# Fitting a helical minibinder to an aldolase sheet

How does a binder cover a greasy patch that is ringed with charges and exposed backbone? It has to bury the nonpolar side chains while finding partners for the polar groups it cuts off from water. That is the problem posed by this site on ketohydroxyglutarate aldolase from Arthrobacter, approached here with an 80-residue minibinder.

Target sequence: MNFTVTVQDSHRSEIQDVAERLRARGLEVDRVLEAVGMITGSAPEDRQAELEAVDGVSSVDGEVRFLLPPPDSDIQ

Starting binder: SEYERLKRFLMRTMQRFFRRIRRLIKEKGLSKEKEEEFEKKMNELEKDAKKVDITEDIFEEFLDELEELEEKLEKIIESQ

In silico complex, binder last:
């Protein structure tokens, strides 16, 4: 699942530390946008609540990754 | 559709990114000329994203564009 993490303004200067905390919770970090305080990456869907609980995280937004029509549609 | 879901996600990501860019422009006091330059680019990216089906490859291309825009802003801030 694709995640976009928004970092709290108070933690923007330590965004690399925030990224490491997210990695410890299972986020595969793709991009660290230091100036704007955003981190993109991927993780299993069930990790969203844990990622939101990381110190320095303001919000987490997520979307399923699409390579083919997802098997979680009604056609299973 | 899967393309519509990824497009909505990209649009949400871009809107959050643009909000933070605009805030940073105000905080650092960029000139009106520079502010207009960033607004023009952000509008172009938003229009481009609305016109196409967003595959994973195209999604990554837009993220590259956002990263380049941020890098440009950082360089301008450092030169001021």
């Amino acid at each position: 699942m694709n995640f976009t993490v928004t970092v709290q303004d108070s933690h923007r200067s330590e965004i690399q530390d925030v990224a490491e905390r997210l990695r410890a919770r299972g986020l595969e970090v793709d991009r660290v946008l230091e100036a704007v305080g955003m981190i993109t990456g991927s993780a299993p869907e069930d990790r969203q609540a844990e990622l939101e609980a990381v110190d320095g995280v303001s919000s987490v937004d997520g979307e399923v990754r699409f390579l083919l029509p997802p098997p979680d549609s009604d056609i299973q | 559709s899967e393309y519509e879901r990824l497009k909505r996600f990209l649009m949400r990501t871009m809107q959050r990114f643009f909000r933070r860019i605009r805030r940073l422009i105000k905080e650092k006091g960029l000139s009106k000329e520079k502010e207009e330059e960033f607004e023009k680019k952000m509008n172009e990216l938003e229009k481009d994203a609305k016109k196409v089906d967003i595959t994973e490859d195209i999604f990554e291309e837009f993220l590259d564009e956002l990263e380049e825009l941020e890098e440009k802003l950082e360089k301008i801030i450092e030169s001021q």

All structures and effects on binding here are computational predictions, not measurements. Each design modifies the best design so far, and residues belong to the binder unless marked as the target's.

## The contact faces of helices 1 and 3

Problem: Would I regret ordering asparagine in place of Arg5 and aspartate in place of Leu24?

Solution: Probably; predicted binding gets far worse. Arg5 originally rests against target Glu63 and Phe66, and Leu24 against target Ala35, but the variant has no reliable placement. Extra negative charge may suit this acidic site poorly.

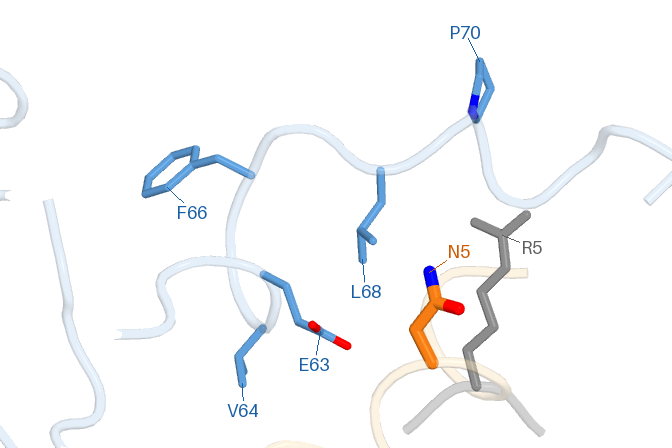
Asparagine in place of Arg5 near target Glu63 and Phe66, with the old side chain gray, the new one orange and target residues blue. In every panel, a dashed line is a polar contact in that particular model; a bond that most other predictions lack is treated as absent in the text.

Problem: Would tyrosine in place of Phe9, threonine in place of Glu56 and phenylalanine in place of Asp64 be worth keeping?

Solution: No, modelled binding declines sharply, and the docking becomes uncertain. Phe9 lies across the target strands bearing Asn2 and Asp61, Glu56 hydrogen-bonds to target Asn2, and Asp64 pairs with target Arg31. Disturbing any of these could be responsible.

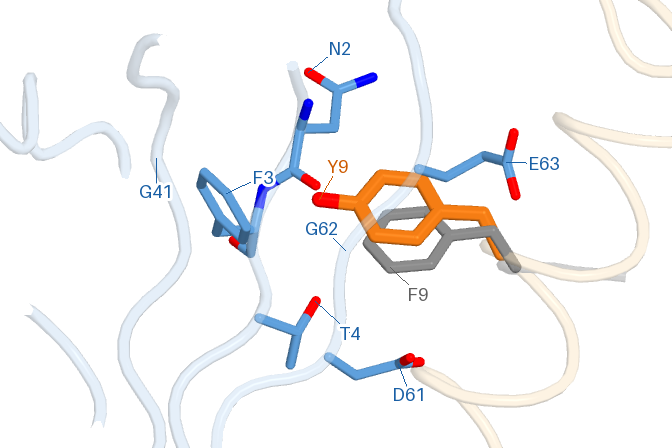
Tyrosine in place of Phe9, overlaid on the earlier pose beside target Asn2 and Asp61.

Problem: Better, worse or tie: tyrosine in place of Arg20, aspartate in place of Leu24 and tryptophan in place of Glu67?

Solution: Far worse in the prediction, with no convincing complex. Arg20 forms a salt bridge with target Asp9 and hydrogen-bonds to the target backbone at Val7, Val36 and Gly37. Tyrosine cannot reproduce that network, though aspartate at 24 is again a suspect too.

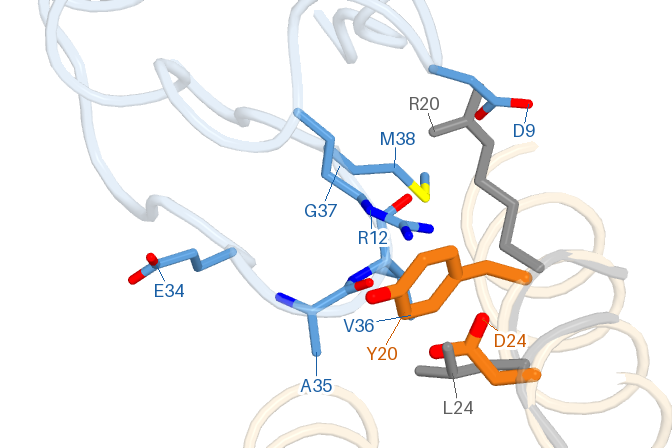
Tyrosine in place of Arg20 and aspartate in place of Leu24, overlaid on the earlier pose near target Asp9, Ala35 and Val36.

Problem: Could aspartate in place of Glu2 and phenylalanine in place of Asp64 weaken the interaction?

Solution: Yes, they are predicted to weaken it greatly, leaving the binder's position unresolved. Glu2 originally touches target Phe66, but the likelier cost is Asp64's salt bridge to target Arg31, which phenylalanine cannot make.

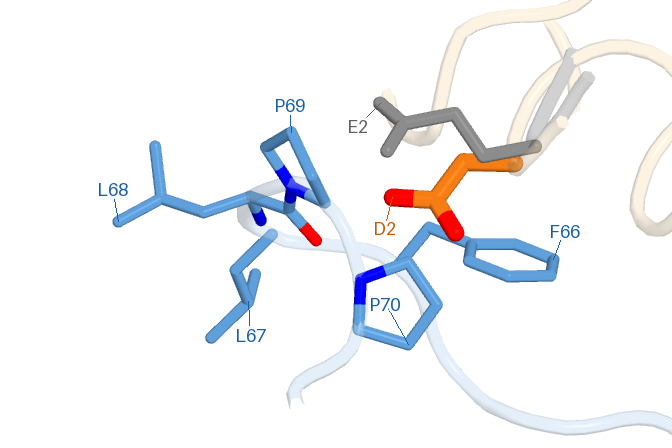
Aspartate in place of Glu2, overlaid on the earlier pose near target Phe66 and Leu68.

Problem: Is a design with histidine in place of Leu6 and glutamine in place of Glu56 worse at binding than the best design so far?

Solution: No, it is computed to be about equivalent. Gln56 preserves the hydrogen bonds to target Asn2 and the Phe66 backbone, and His6 adds one to target Glu63. Packing lost by Phe9 and Arg20 may offset that gain, and neither replacement is kept.

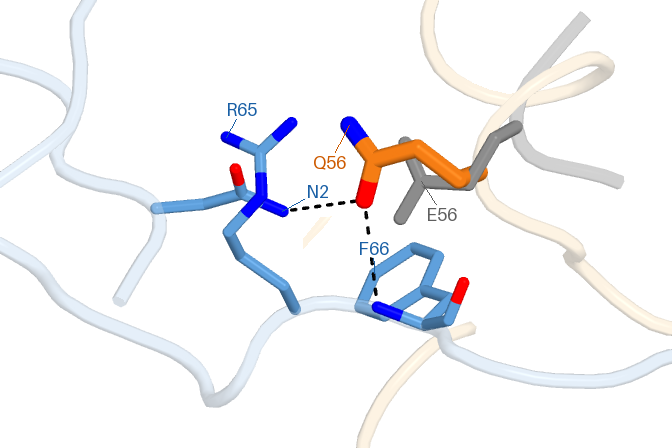
Glutamine in place of Glu56 beside target Asn2, Arg65 and Phe66.

## Around target Leu33 and the neighboring strands

Problem: Would I regret ordering isoleucine in place of Phe17 and glutamate in place of Asp64?

Solution: Probably; expected binding drops steeply, and no dependable pose emerges. Phe17 covers the target's hydrophobic patch of Leu33, Val36 and Met38, which isoleucine may be too short to span. Glutamate keeps Asp64's charge but could misplace it.

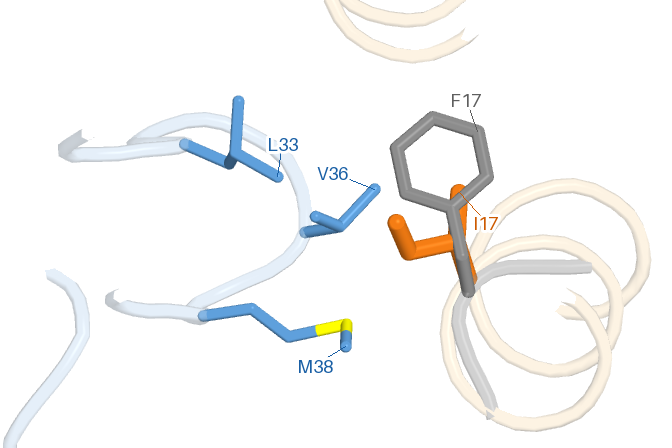
Isoleucine in place of Phe17, overlaid on the earlier pose against target Leu33, Val36 and Met38.

Problem: Would leucine in place of both Lys41 and Glu67 be worth keeping?

Solution: Yes, predicted binding improves, and both carry forward. Position 67 gives up a salt bridge to target Arg31 but still meets target Leu33, while Leu63 gains contact with target Thr40. Leucine plausibly suits that greasy neighbor better. Position 41, on helix 2, makes no lasting target contact, so any contribution is probably indirect.

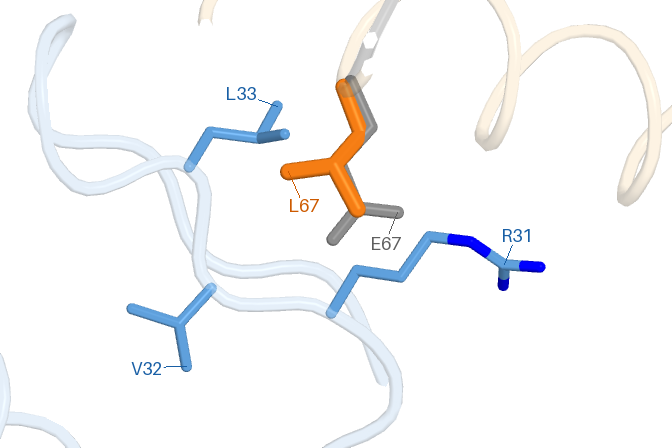
Leucine in place of Glu67 beside target Arg31 and Leu33.

Problem: Better, worse or tie: aspartate in place of Glu2 and tryptophan in place of Phe9?

Solution: Worse, by a wide predicted margin. Asp2 touches target Leu68 instead of Phe66, and Trp9 loses phenylalanine's contacts with target Thr4, Asp61 and Gly62. The larger ring may fit badly against these strands.

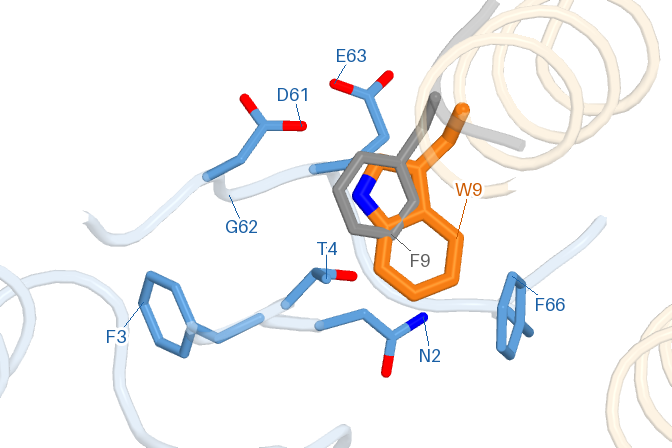
Tryptophan in place of Phe9 near target Asn2, Phe3 and Glu63.

Problem: Could lysine in place of Glu27 and leucine in place of Asp64 weaken the interaction?

Solution: Yes, the modelled interaction is far weaker, with no settled arrangement. The replacements remove the acids that pair with target Arg12 and Arg31, respectively. Every design that alters Asp64 has fared badly, although none alters it alone.

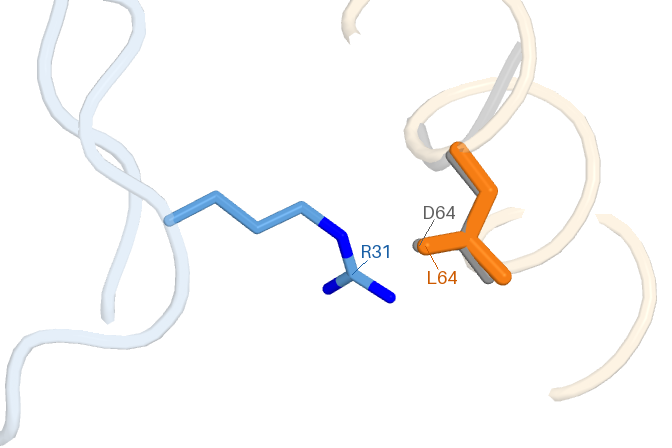
Leucine in place of Asp64, overlaid on the earlier pose beside target Arg31.

## The target's Glu34 to Val36 loop and Asp61 strand

Problem: Does a design with valine in place of Leu24, aspartate in place of Glu60 and glutamine in place of Glu70 bind worse than the best design so far?

Solution: Yes, it is predicted to be worse. Asp60 retains the bonds to target Arg31, but Val24 only grazes target Ala35, and Gln70 loses the hydrogen bond to the target's Val36 backbone. A looser hold on this loop may explain the decline.

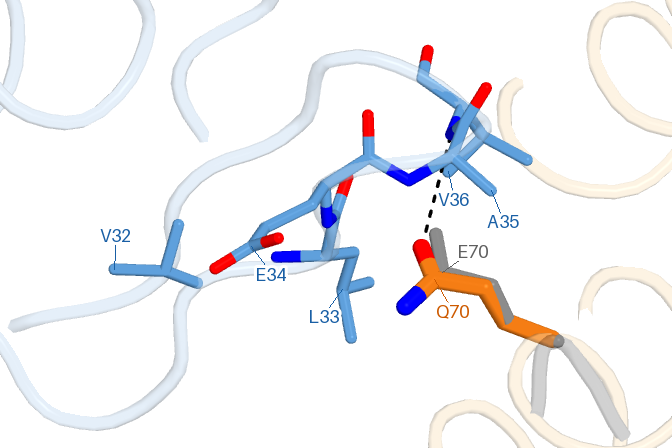
Glutamine in place of Glu70 beside target Glu34, Ala35 and Val36.

Problem: Would I regret ordering methionine in place of Thr13 and isoleucine in place of both Arg16 and Leu63?

Solution: Probably; computed binding gets much worse, and the binder cannot be placed reliably. Beforehand, Thr13 hydrogen-bonds to target Thr4, Arg16 leans on target Met38, and Leu63 meets target Arg31 and Thr40. Losing threonine's hydroxyl is one possible cause.

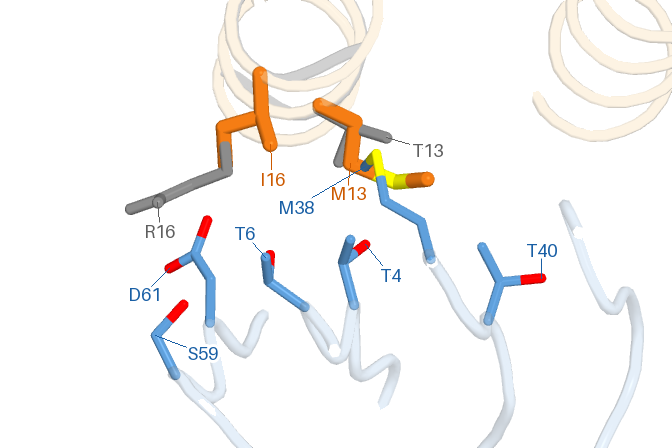
Isoleucine in place of Arg16 and methionine in place of Thr13, overlaid on the earlier pose near target Thr4 and Met38.

Problem: Would lysine in place of Arg16, aspartate in place of Glu70 and lysine in place of Glu74 be worth keeping?

Solution: Yes, modelled binding improves, and all three carry forward. Lys16 hydrogen-bonds to target Ser59 and pairs with target Asp61, while Asp70 preserves the bonds to the loop backbone. Position 74 trades contact with target Ala35 for a salt bridge to target Glu34. Better charge pairing is a plausible reason, with no single replacement isolated.

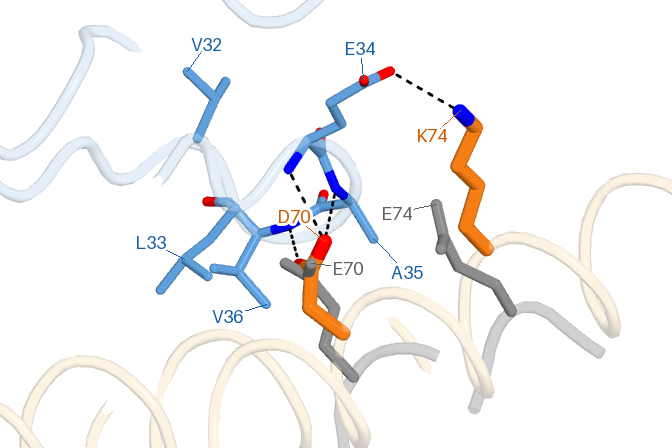
Aspartate in place of Glu70 and lysine in place of Glu74 along target Leu33 to Val36.

## The central packing and its borders

Problem: Better, worse or tie: tyrosine in place of Phe17, aspartate in place of Glu27 and threonine in place of Leu63?

Solution: A predicted tie, so none is adopted. Tyr17 covers the same patch as phenylalanine, suggesting that either ring serves. Asp27 drops the salt bridge to target Arg12 and Thr63 loses most of leucine's packing, with little net effect.

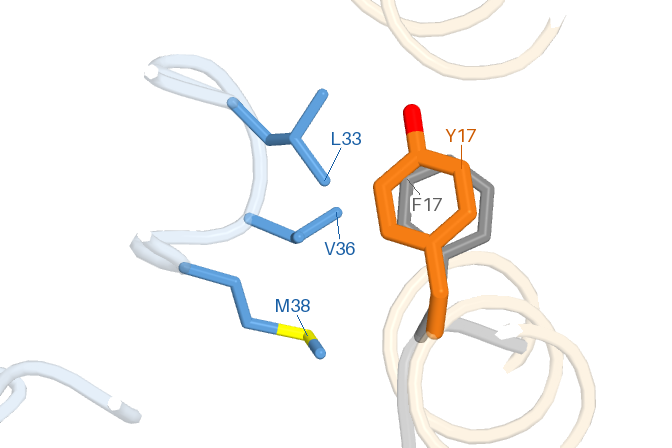
Tyrosine in place of Phe17 against target Leu33, Val36 and Met38.

Problem: Could asparagine in place of Glu27 and histidine in place of both Phe59 and Glu60 weaken the interaction?

Solution: Unlikely; it is expected to stay similar, and the best design so far stands. His60 hydrogen-bonds to target Asp30 and Arg31, where glutamate faced repulsion from one and attraction from the other, perhaps an even trade. Asn27 lets go of target Arg12, and His59 merely brushes target Asn2.

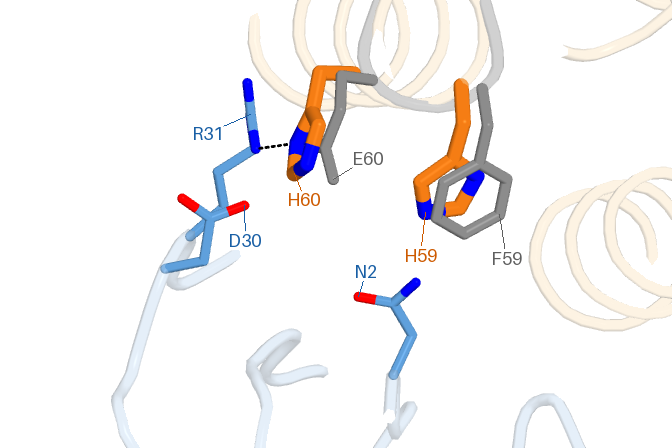
Histidine in place of Phe59 and Glu60 near target Asn2, Asp30 and Arg31.

Problem: Does a design with leucine in place of Phe9 and valine in place of Ile21 bind worse than the best design so far?

Solution: No, it is predicted to bind better, and both replacements stay. Leu9 keeps target Asn2, Asp61 and Gly62 but gives up Phe3, Thr4 and Glu63, while Val21 hardly reaches target Val36. These reduced contacts do not explain the gain.

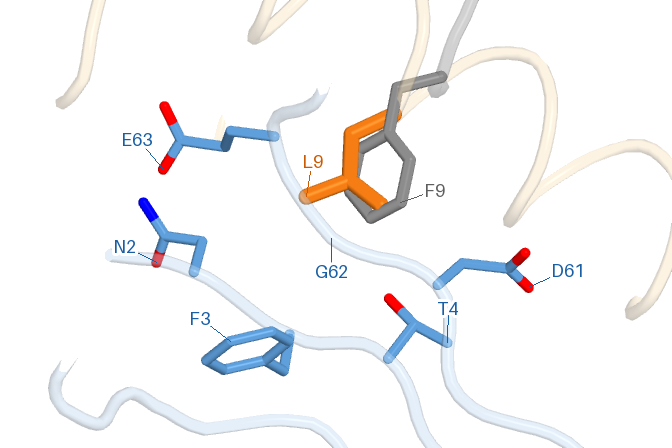
Leucine in place of Phe9 near target Asn2, Asp61 and Gly62.

## The polar rim and outer surface

Problem: Would I regret ordering histidine in place of Lys16 and isoleucine in place of Asp70?

Solution: Probably; predicted binding is far worse, with no trustworthy pose. Isoleucine's side chain cannot accept hydrogen bonds from the target loop's backbone, and a mostly neutral histidine is a poor substitute in Lys16's salt bridge to target Asp61. Either could matter.

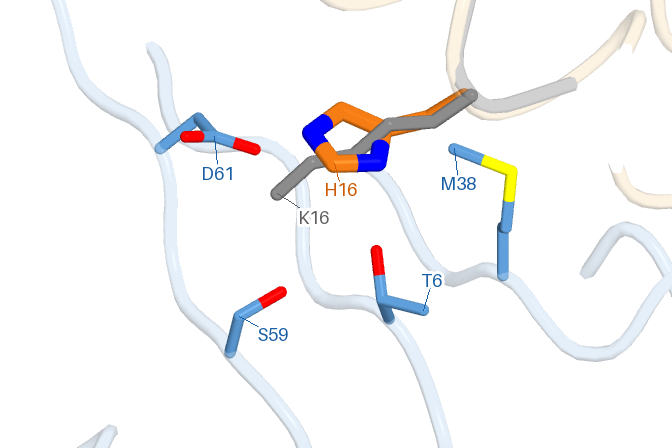
Histidine in place of Lys16, overlaid on the earlier pose near target Ser59 and Asp61.

Problem: Would glutamate in place of Asp57 and lysine in place of the binder's Glu61 be worth keeping?

Solution: Not especially; computed binding barely changes, and they are left out. Neither position engages the target steadily before or after, which fits the result.

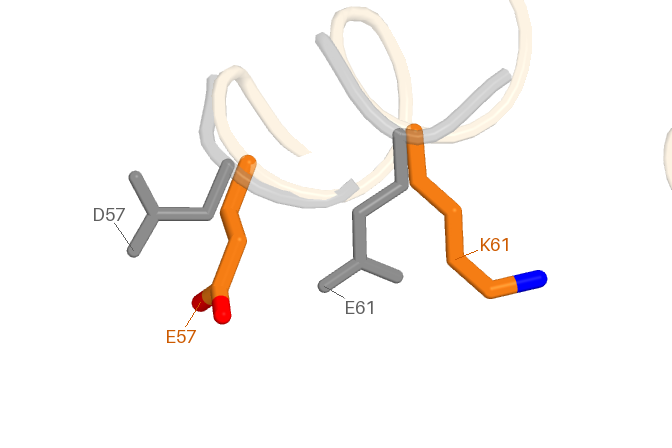
Glutamate in place of Asp57 and lysine in place of Glu61, with no target residue close enough to draw.

Problem: Better, worse or tie: glutamine in place of Leu6 and isoleucine in place of the binder's Arg12?

Solution: A tie in the prediction, and neither is kept. Gln6 largely withdraws from target Glu63. Ile12 still touches target Asp61 but loses the salt bridge, perhaps tolerably because Lys16 also pairs with that acid.

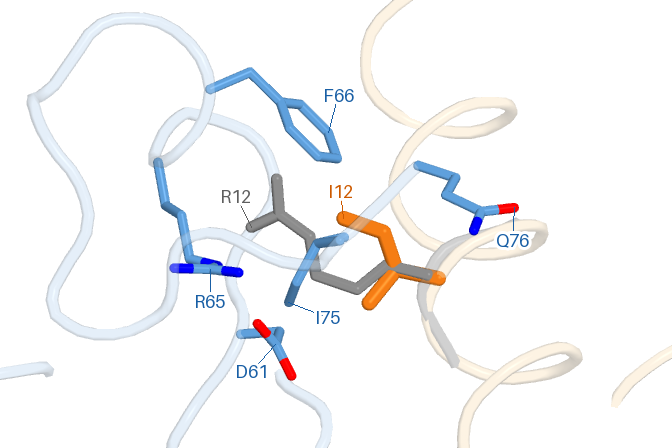
Isoleucine in place of binder Arg12 near target Asp61 and Arg65.

## The whole interface

The best design overall is predicted to bind far better than the start. Its replacements are Leu9, Lys16, Val21, Leu41, Leu67, Asp70 and Lys74.

Final binder: SEYERLKRLLMRTMQKFFRRVRRLIKEKGLSKEKEEEFEKLMNELEKDAKKVDITEDIFEEFLDELLELDEKLKKIIESQ

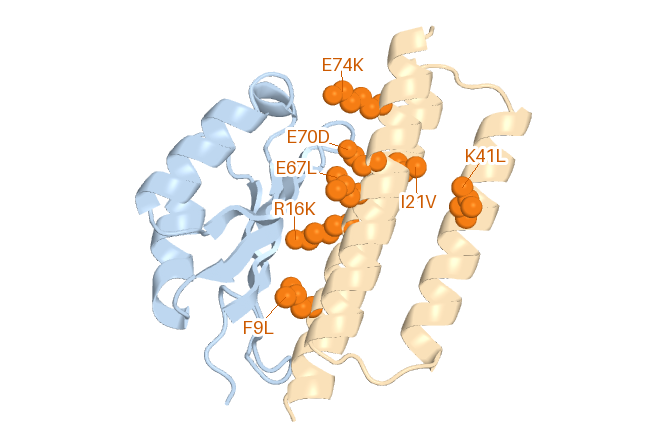
The final complex, with the target pale blue, the binder pale orange and side chains that differ from the start as orange spheres.

What does this target want? Because replacements always come in groups, the lessons for single positions are inferences. At the center, the predictions favor an aromatic ring at 17 over target Leu33, Val36 and Met38, with leucine alongside at 67. They also favor leucine at 9 together with valine at 21.

Around that center, they favor matched polar partners. Thr13 meets target Thr4, Arg20 reaches target Asp9 and nearby backbone, and lysines at 16 and 74 pair with target Asp61 and Glu34. Asp64 faces target Arg31, and a carboxylate at 70 holds the target backbone from Glu34 to Val36. The salt bridges from binder positions 12 and 27 appear dispensable.

The predictions disfavor designs that enlarge the ring at 9, put aspartate at 24, remove the ring at 17, replace Thr13, Arg20 or Asp64, or take the negative charge away from 70.